The starting design is an 80-residue helical minibinder that lays its second and third helices across the strands of its target, also reaching a neighbouring helix and loops. The target is a transposase IS200-like domain-containing protein from Candidatus Raymondbacteria bacterium RIFOXYD12_FULL_49_13.

Target sequence: MIHYNIHSFENTKPFLITPLALMCCENLMKCHAEKKIVIHAFCLMPNHLHLCVDGVFEKTKSVVDRWKSFTTHESWKHGWKGKLWQERYLPKEINSEKGESEVMEYVLWNPERAGLVSIWKEWPYWAEPPYGKIGWRKTGEAVSGLAPIETKT

Starting binder: MSNKERFREALAAAGLDDEEVDDIIVIYFADDDAIDDELIMRPAEEIADFVEDERAREILRAMARGEISFREALRRLRRQ

Co-folded model of the target and the binder:
Amino acid sequence: MIHYNIHSFENTKPFLITPLALMCCENLMKCHAEKKIVIHAFCLMPNHLHLCVDGVFEKTKSVVDRWKSFTTHESWKHGWKGKLWQERYLPKEINSEKGESEVMEYVLWNPERAGLVSIWKEWPYWAEPPYGKIGWRKTGEAVSGLAPIETKT
Amino acid sequence: MSNKERFREALAAAGLDDEEVDDIIVIYFADDDAIDDELIMRPAEEIADFVEDERAREILRAMARGEISFREALRRLRRQ
């Protein structure tokens, strides 16, 4: 498993803009569904992304870099100006079952640990795609975890 | 001072906030690998590439490559 720690440009808080955050999350889900990358879990914080994926840095880097570029361009449609992401980001390979489990738990718990919510599942911008668990999608069919914005994915 | 504590102190001196440092430490040591001075040098080089400030990045790289000591790196990072 490889973990990506990707910060917003200058640690700004672009992901407080709901349609921008949803666009980023929905595009990650699309990358997973199209099998461009196998995502184990992610959490999008106000100023950074924790992303856990299957594979190694060499095989996943290009997908992550294209995702950063795409979401930057799309962010301008949601009122963001200039750079979205810090140019440099931190990948780390996690090789033990214990380490993988702990990192995924750490990633998902981050909003509760940061005091953004009382219970981590109340945070909208997380997913465990292999289990169909999606924080911004609730109730049956096409669920939104937040007061939905009419978004086009 | 443990190598983990030295690494945390170097990152803080490079300008990372407490949350950034905590995230790095938890994830980098998630496999519970024993850490010696050689192992901590390798993470410092990889993490240096994450650091946006060019001067701090080059100091961390020099420390990771063994070109300067941890104490010298810390001194340079704190002095500008």

All structures here are modelled, so read every effect on binding as a prediction, not a measurement. Each mutant is made from the template, the best design so far. Edited residues belong to the binder, and the partners they touch belong to the target.

## Mutant 1

Binder Asp31 hydrogen-bonds to target Asn95 and Ser96, Leu39 has no steady partner, and Phe50 rests against His7, Tyr89 and Leu90. What do Asp31Glu, Leu39Val and Phe50Tyr do?

They make binding more likely, by the model, and enter the template. Glu31 keeps the hydrogen bonds and adds packing against Asn95, Tyr50 lies on Tyr89 and Leu90, and Val39 stays out of contact. Glutamate's longer reach may help, though no edit is tested alone.

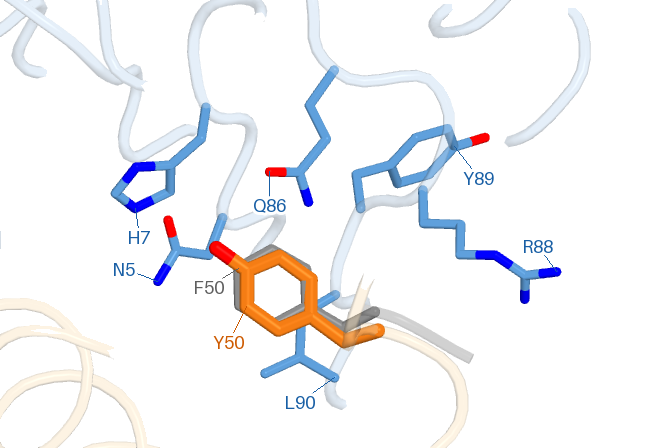
Phe50Tyr near target His7, Tyr89 and Leu90, with the old side chain gray, the new one orange and target residues blue. Only one of the repeated predictions is pictured each time, with dashes for its possible hydrogen bonds; the discussion ignores those that don't recur across predictions.

## Mutant 2

Binder Ile27 sits against target His3, Lys92 and Tyr106, Tyr28 against Leu90 and Lys92, and Glu46 grazes Leu90. How do Ile27Tyr, Tyr28Trp and Glu46Leu fare?

The mutant is far less likely to bind, by the model, and cannot be placed reliably. Two enlarged neighbours may crowd the target's strands.

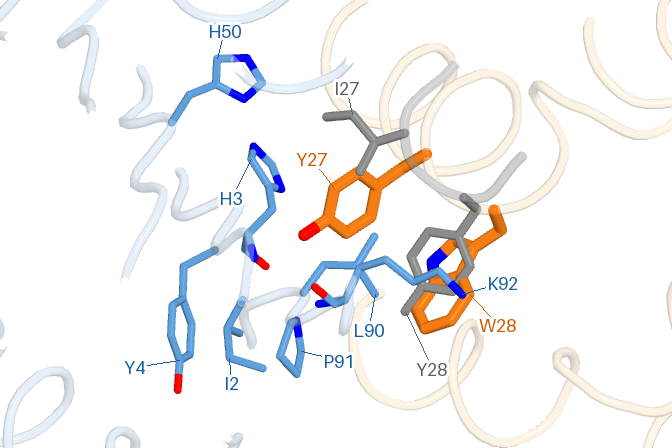
Ile27Tyr and Tyr28Trp laid onto the template's pose, near target His3, Leu90 and Lys92.

## Mutant 3

Binder Asp17 brushes target Asn11, while Asp23 hydrogen-bonds to His50 and Tyr106, a ring that Ile27 also touches. What follows from Asp17Leu, Asp23Asn and Ile27Asp?

Predicted binding becomes far less likely, with no dependable pose. Burying a charge in place of isoleucine is one plausible cost.

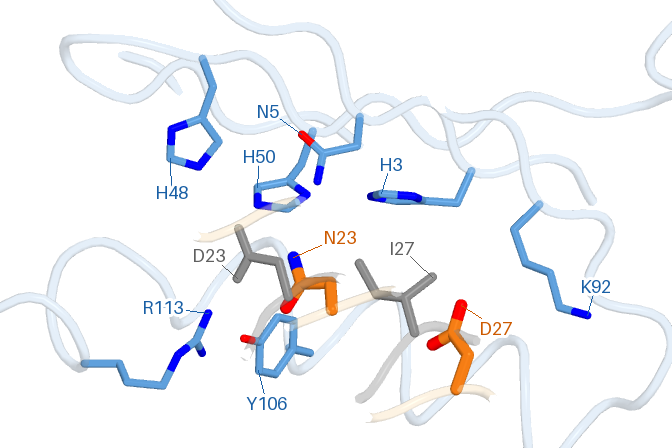
Ile27Asp and Asp23Asn laid onto the template's pose, near target His3, His50 and Tyr106.

## Mutant 4

Binder Ile24 meets target Leu90, Val26 meets Tyr106, and Arg57 lies against the like-charged Arg88. Do Ile24Leu, Val26Ala and Arg57Glu help or hurt?

The model finds this mutant much less likely to bind and leaves its placement uncertain. Lost packing along the second helix may outweigh any relief of charge repulsion.

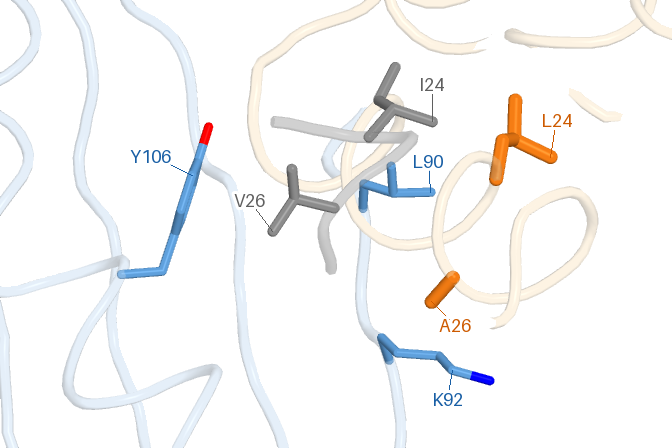
Ile24Leu and Val26Ala laid onto the template's pose, near target Leu90 and Tyr106.

## Mutant 5

Binder Tyr28 hydrogen-bonds to the backbone of target Pro91, Ala30 skims Glu102 and Val103, and Tyr50 covers Tyr89 and Leu90. What about Tyr28Phe, Ala30Pro and Tyr50Val?

Binding is far less likely, by the model, and no clear pose emerges. Valine may cover too little surface, and proline may distort the binder's loop.

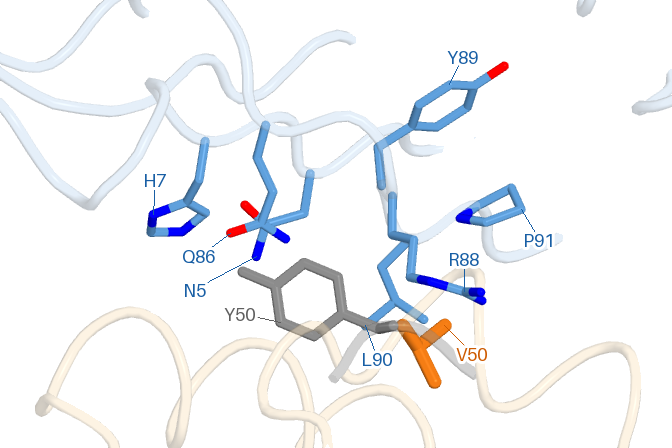
Tyr50Val laid onto the template's pose, near target Tyr89 and Leu90.

## Mutant 6

Binder Ala30 lies lightly against the target's helix, Glu52 hydrogen-bonds to the backbone of target Arg88, and Arg57 touches that same residue. How do Ala30Asn, Glu52Gly and Arg57Tyr perform?

They leave the design far less likely to bind in the model, without a trustworthy pose. Glycine could loosen the binder's loop while giving up the glutamate's contacts.

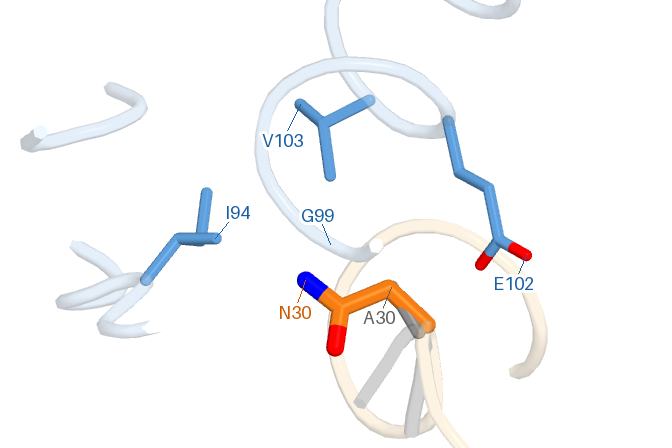
Ala30Asn near target Ile94, Glu102 and Val103.

## Mutant 7

Binder Asp23 hydrogen-bonds to target His50 and Tyr106, Glu31 to Asn95 and Ser96, and both Asp49 and Glu52 to Arg88. What comes of Asp23Tyr, Glu31Lys, Asp49Leu and Glu52Trp?

The modelled likelihood of binding falls sharply, and the placement is unresolved. Replacing four acidic residues probably disrupts several polar anchors at once.

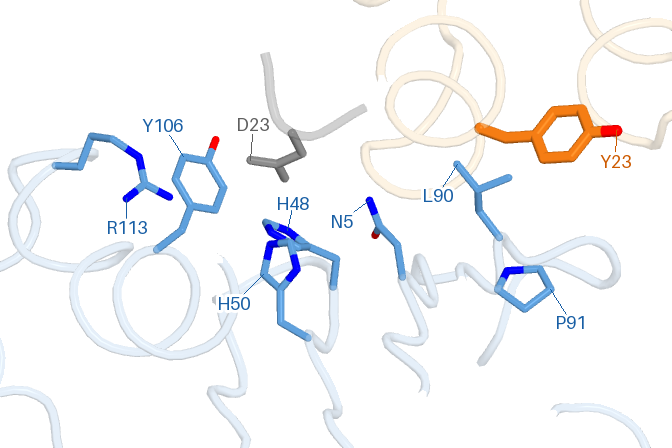
Asp23Tyr laid onto the template's pose, near target Asn5, His50 and Tyr106.

## Mutant 8

Binder Glu19 grazes target His48 and Asn110, Ile24 rests on Leu90, and Ala30 just reaches Glu102 and Val103. Where do Glu19Gln, Ile24Leu and Ala30Ile lead?

This mutant is less likely to bind, by the model. Gln19 now packs against His48 and Ile30 against Glu102 and Val103, but Leu24 hardly reaches Leu90, and binder Glu52 stops packing against Arg88. The added contacts seem not to repay those losses.

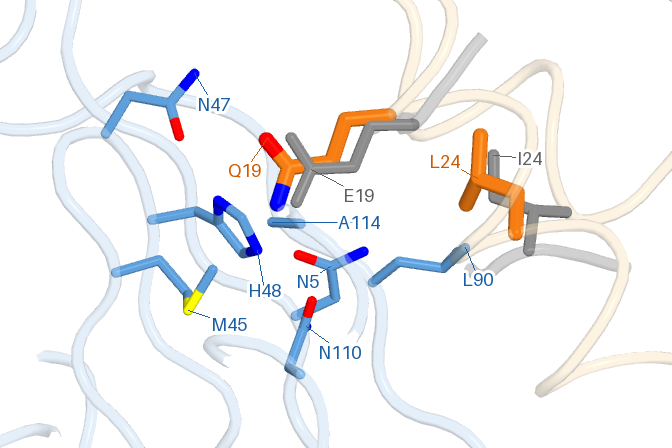
Glu19Gln and Ile24Leu near target His48, Leu90 and Asn110.

## Mutant 9

Binder Ile27 nestles among target His3, Lys92 and Tyr106, Asp33 forms a salt bridge with Lys98, Ile47 brushes Leu90, and Glu52 meets Gln86 and Arg88. What do Ile27Leu, Asp33Arg, Ile47Leu and Glu52Asp change?

By the model, binding is much less likely, with no reliable arrangement. Reversing the charge facing Lys98 could be responsible, as could the subtler changes in shape.

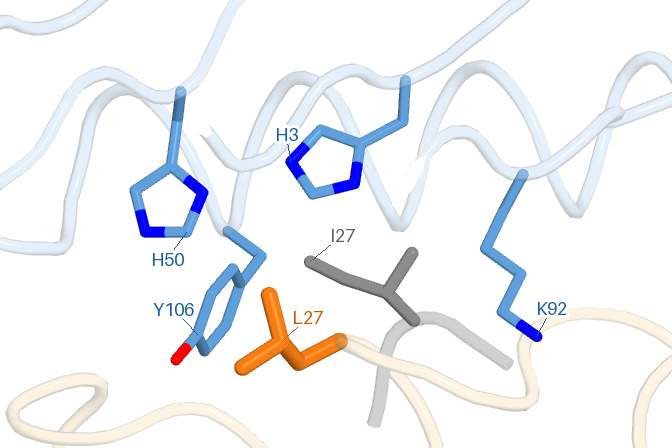
Ile27Leu near target His3, Lys92 and Tyr106.

## Mutant 10

Binder Asp17 skims target Asn11, Ile24 and Val26 contact Leu90 and Tyr106 respectively, and Glu31 holds Asn95 and Ser96. How do Asp17Thr, Ile24Lys, Val26Met and Glu31Lys fare?

The result is far less likely to bind, by the model, and lacks a settled pose. Lysine probably suits neither the nonpolar Leu90 nor a loop that offers hydrogen bonds to an acid.

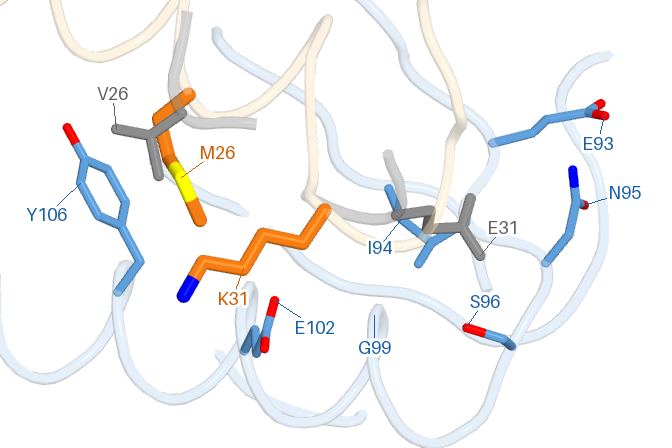
Glu31Lys and Val26Met near target Asn95, Ser96 and Tyr106.

## Mutant 11

Binder Glu20 leans on target His7, Asp23 bonds to His50 and Tyr106, and Asp49 and Glu52 engage Arg88. What is the effect of Glu20Gln, Asp23Met, Asp49Trp and Glu52Gln?

The model rates binding far less likely and offers no firm placement. Among the possible causes, methionine cannot reproduce aspartate's hydrogen bonds.

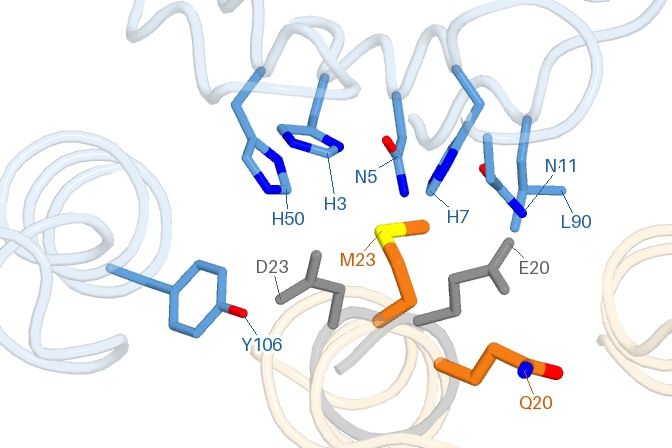
Asp23Met and Glu20Gln near target His7, His50 and Tyr106.

## Mutant 12

Binder Glu19 brushes target His48, Val26 and Ile27 share Tyr106, and Glu31 bonds to Asn95 and Ser96. What happens with Glu19Gln, Val26Thr, Ile27Leu and Glu31Asp?

Though conservative, the edits make predicted binding far less likely and the pose uncertain. Side-chain branching at binder position 27 or reach at 31 may matter.

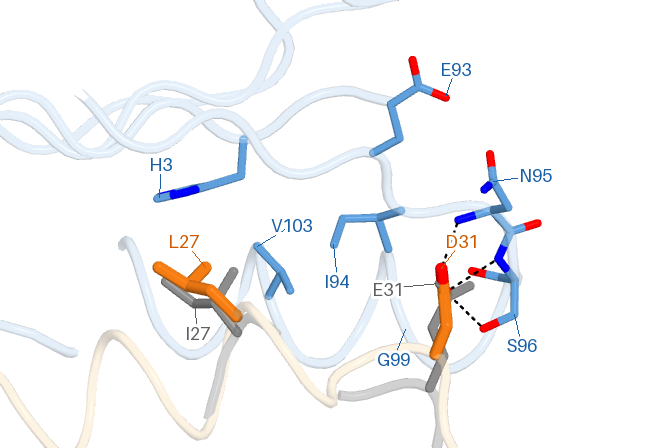
Glu31Asp and Ile27Leu near target His3, Asn95 and Ser96.

## Mutant 13

Binder Tyr28 lies across target Leu90 and Lys92 and hydrogen-bonds to the Pro91 backbone. What does Tyr28Gln do alone?

The mutant is more likely to bind, by the model, and becomes the template. Gln28 still contacts Leu90, and its backbone hydrogen-bonds to Lys92, although the Pro91 bond is gone. A slimmer polar side chain may fit this strand more easily.

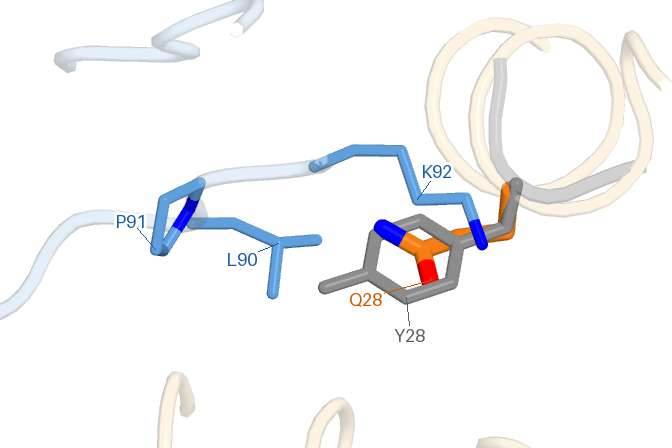
Tyr28Gln near target Leu90, Pro91 and Lys92.

## Mutant 14

Binder Glu20 touches target His7, Glu31 bonds to Asn95 and Ser96, and Glu52 lies along Gln86, Glu87 and Arg88. How do Glu20Leu, Glu31Gln and Glu52His turn out?

Binding becomes far less likely in the model. Leu20 only grazes the target, Gln31 bonds to the Glu93 and Asn95 backbones but loses Ser96, and His52 has no steady partner. Binder Tyr50 also leaves Arg88 and Tyr89. These losses apparently outweigh gains such as a salt bridge from binder Asp49 to Arg88.

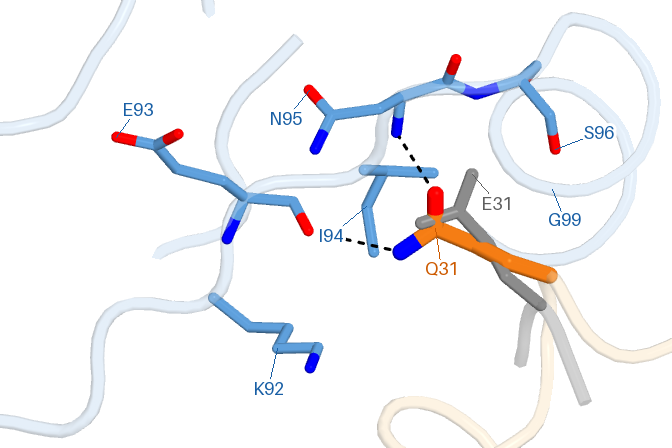
Glu31Gln near target Glu93, Asn95 and Ser96.

## Mutant 15

Binder Pro43 and Arg79 have no steady partners, while Glu46 grazes target Leu90 and Val51 grazes Arg88. What follows from Pro43Gln, Glu46Gln, Val51Ile and Arg79Glu?

The model judges binding more likely, and all four join the template. Gln43 hydrogen-bonds to Lys92 and Gln46 to the Pro91 backbone, while Ile51 and Glu79 add no contacts. The new bonds from the third helix are a plausible, unisolated cause.

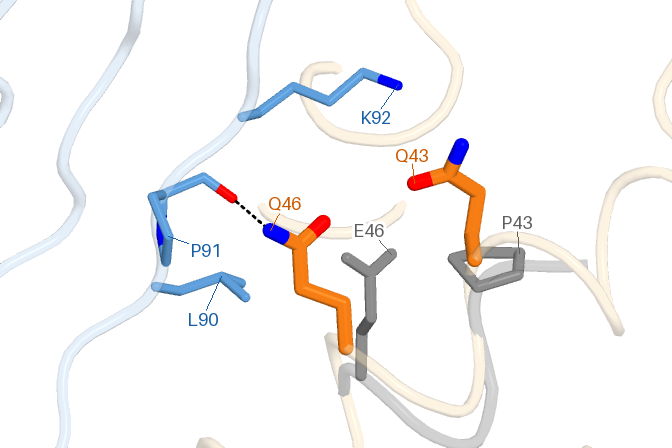
Glu46Gln and Pro43Gln near target Leu90, Pro91 and Lys92.

## Mutant 16

Binder Val26 rests on target Tyr106, while Ala34 and Phe70 make no lasting contact. What do Val26Thr, Ala34Lys and Phe70Leu bring?

They give a new template that is more likely to bind, by the model. Thr26 stays on Tyr106, and the other two remain out of contact. Elsewhere, binder Asp23 gains a hydrogen bond to Asn5, and Gln28 one to the Pro91 backbone. The edited residues' own contacts do not explain the gain.

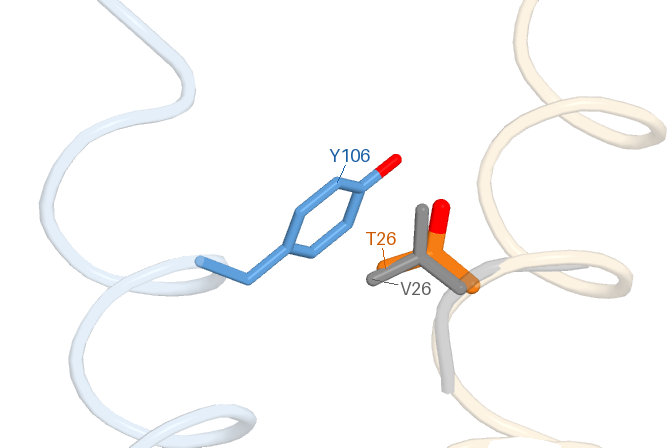
Val26Thr beside target Tyr106.

## Mutant 17

Binder Ile27 fits among target His3, Lys92, Val103 and Tyr106, Gln46 touches Pro91, and Glu52 forms a salt bridge with Arg88. How do Ile27Tyr, Gln46Asn and Glu52Arg fare?

The mutant is far less likely to bind, by the model, and has no convincing pose. Tyrosine may overfill its site, and arginine may repel Arg88.

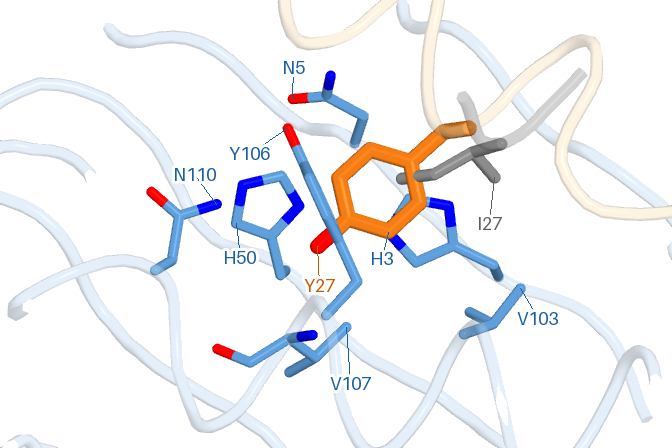
Ile27Tyr near target His3, Val103 and Tyr106.

## What this target wants

The best design is mutant 16, which also carries the edits of mutants 1, 13 and 15. By the model, it is far more likely to bind than the starting design, and its interface is predicted with confidence.

Final binder: MSNKERFREALAAAGLDDEEVDDIITIQFAEDDKIDDEVIMRQAEQIADYIEDERAREILRAMARGEISLREALRRLREQ

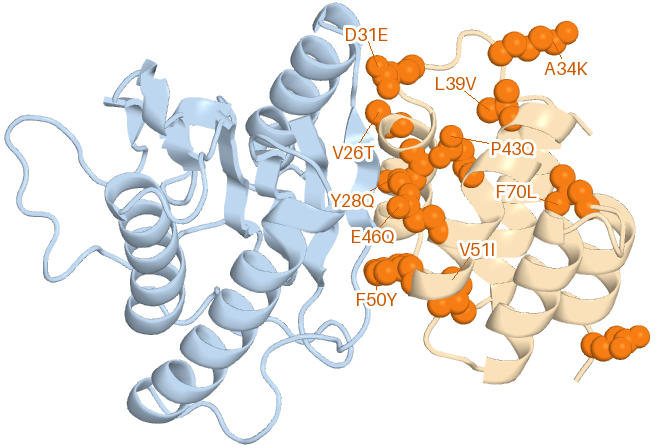
The final complex, with the target pale blue, the binder pale orange and side chains that differ from the start as orange spheres.

The predictions favor a compact nonpolar centre on the binder's second helix: Ile24 on target Leu90, and Ile27 among His3, Lys92, Val103 and Tyr106. Beside it they favor a small branched residue, Thr26, on Tyr106, and an aromatic Tyr50 over Arg88, Tyr89 and Leu90.

They also favor three acidic anchors on the binder: Asp23 for target Asn5, His50 and Tyr106, Glu31 for Asn95 and Ser96, and Glu52 for Arg88. Glutamines at binder positions 28, 43 and 46 suit the target strand from Leu90 to Lys92.

Only Tyr28Gln is tested alone, so the other preferences are inferred from grouped edits. With that caution, the predictions favor keeping both isoleucines unchanged and avoiding bulky rings at 27 and 28, a small side chain at 50, and the loss or reversal of charge at the acidic anchors.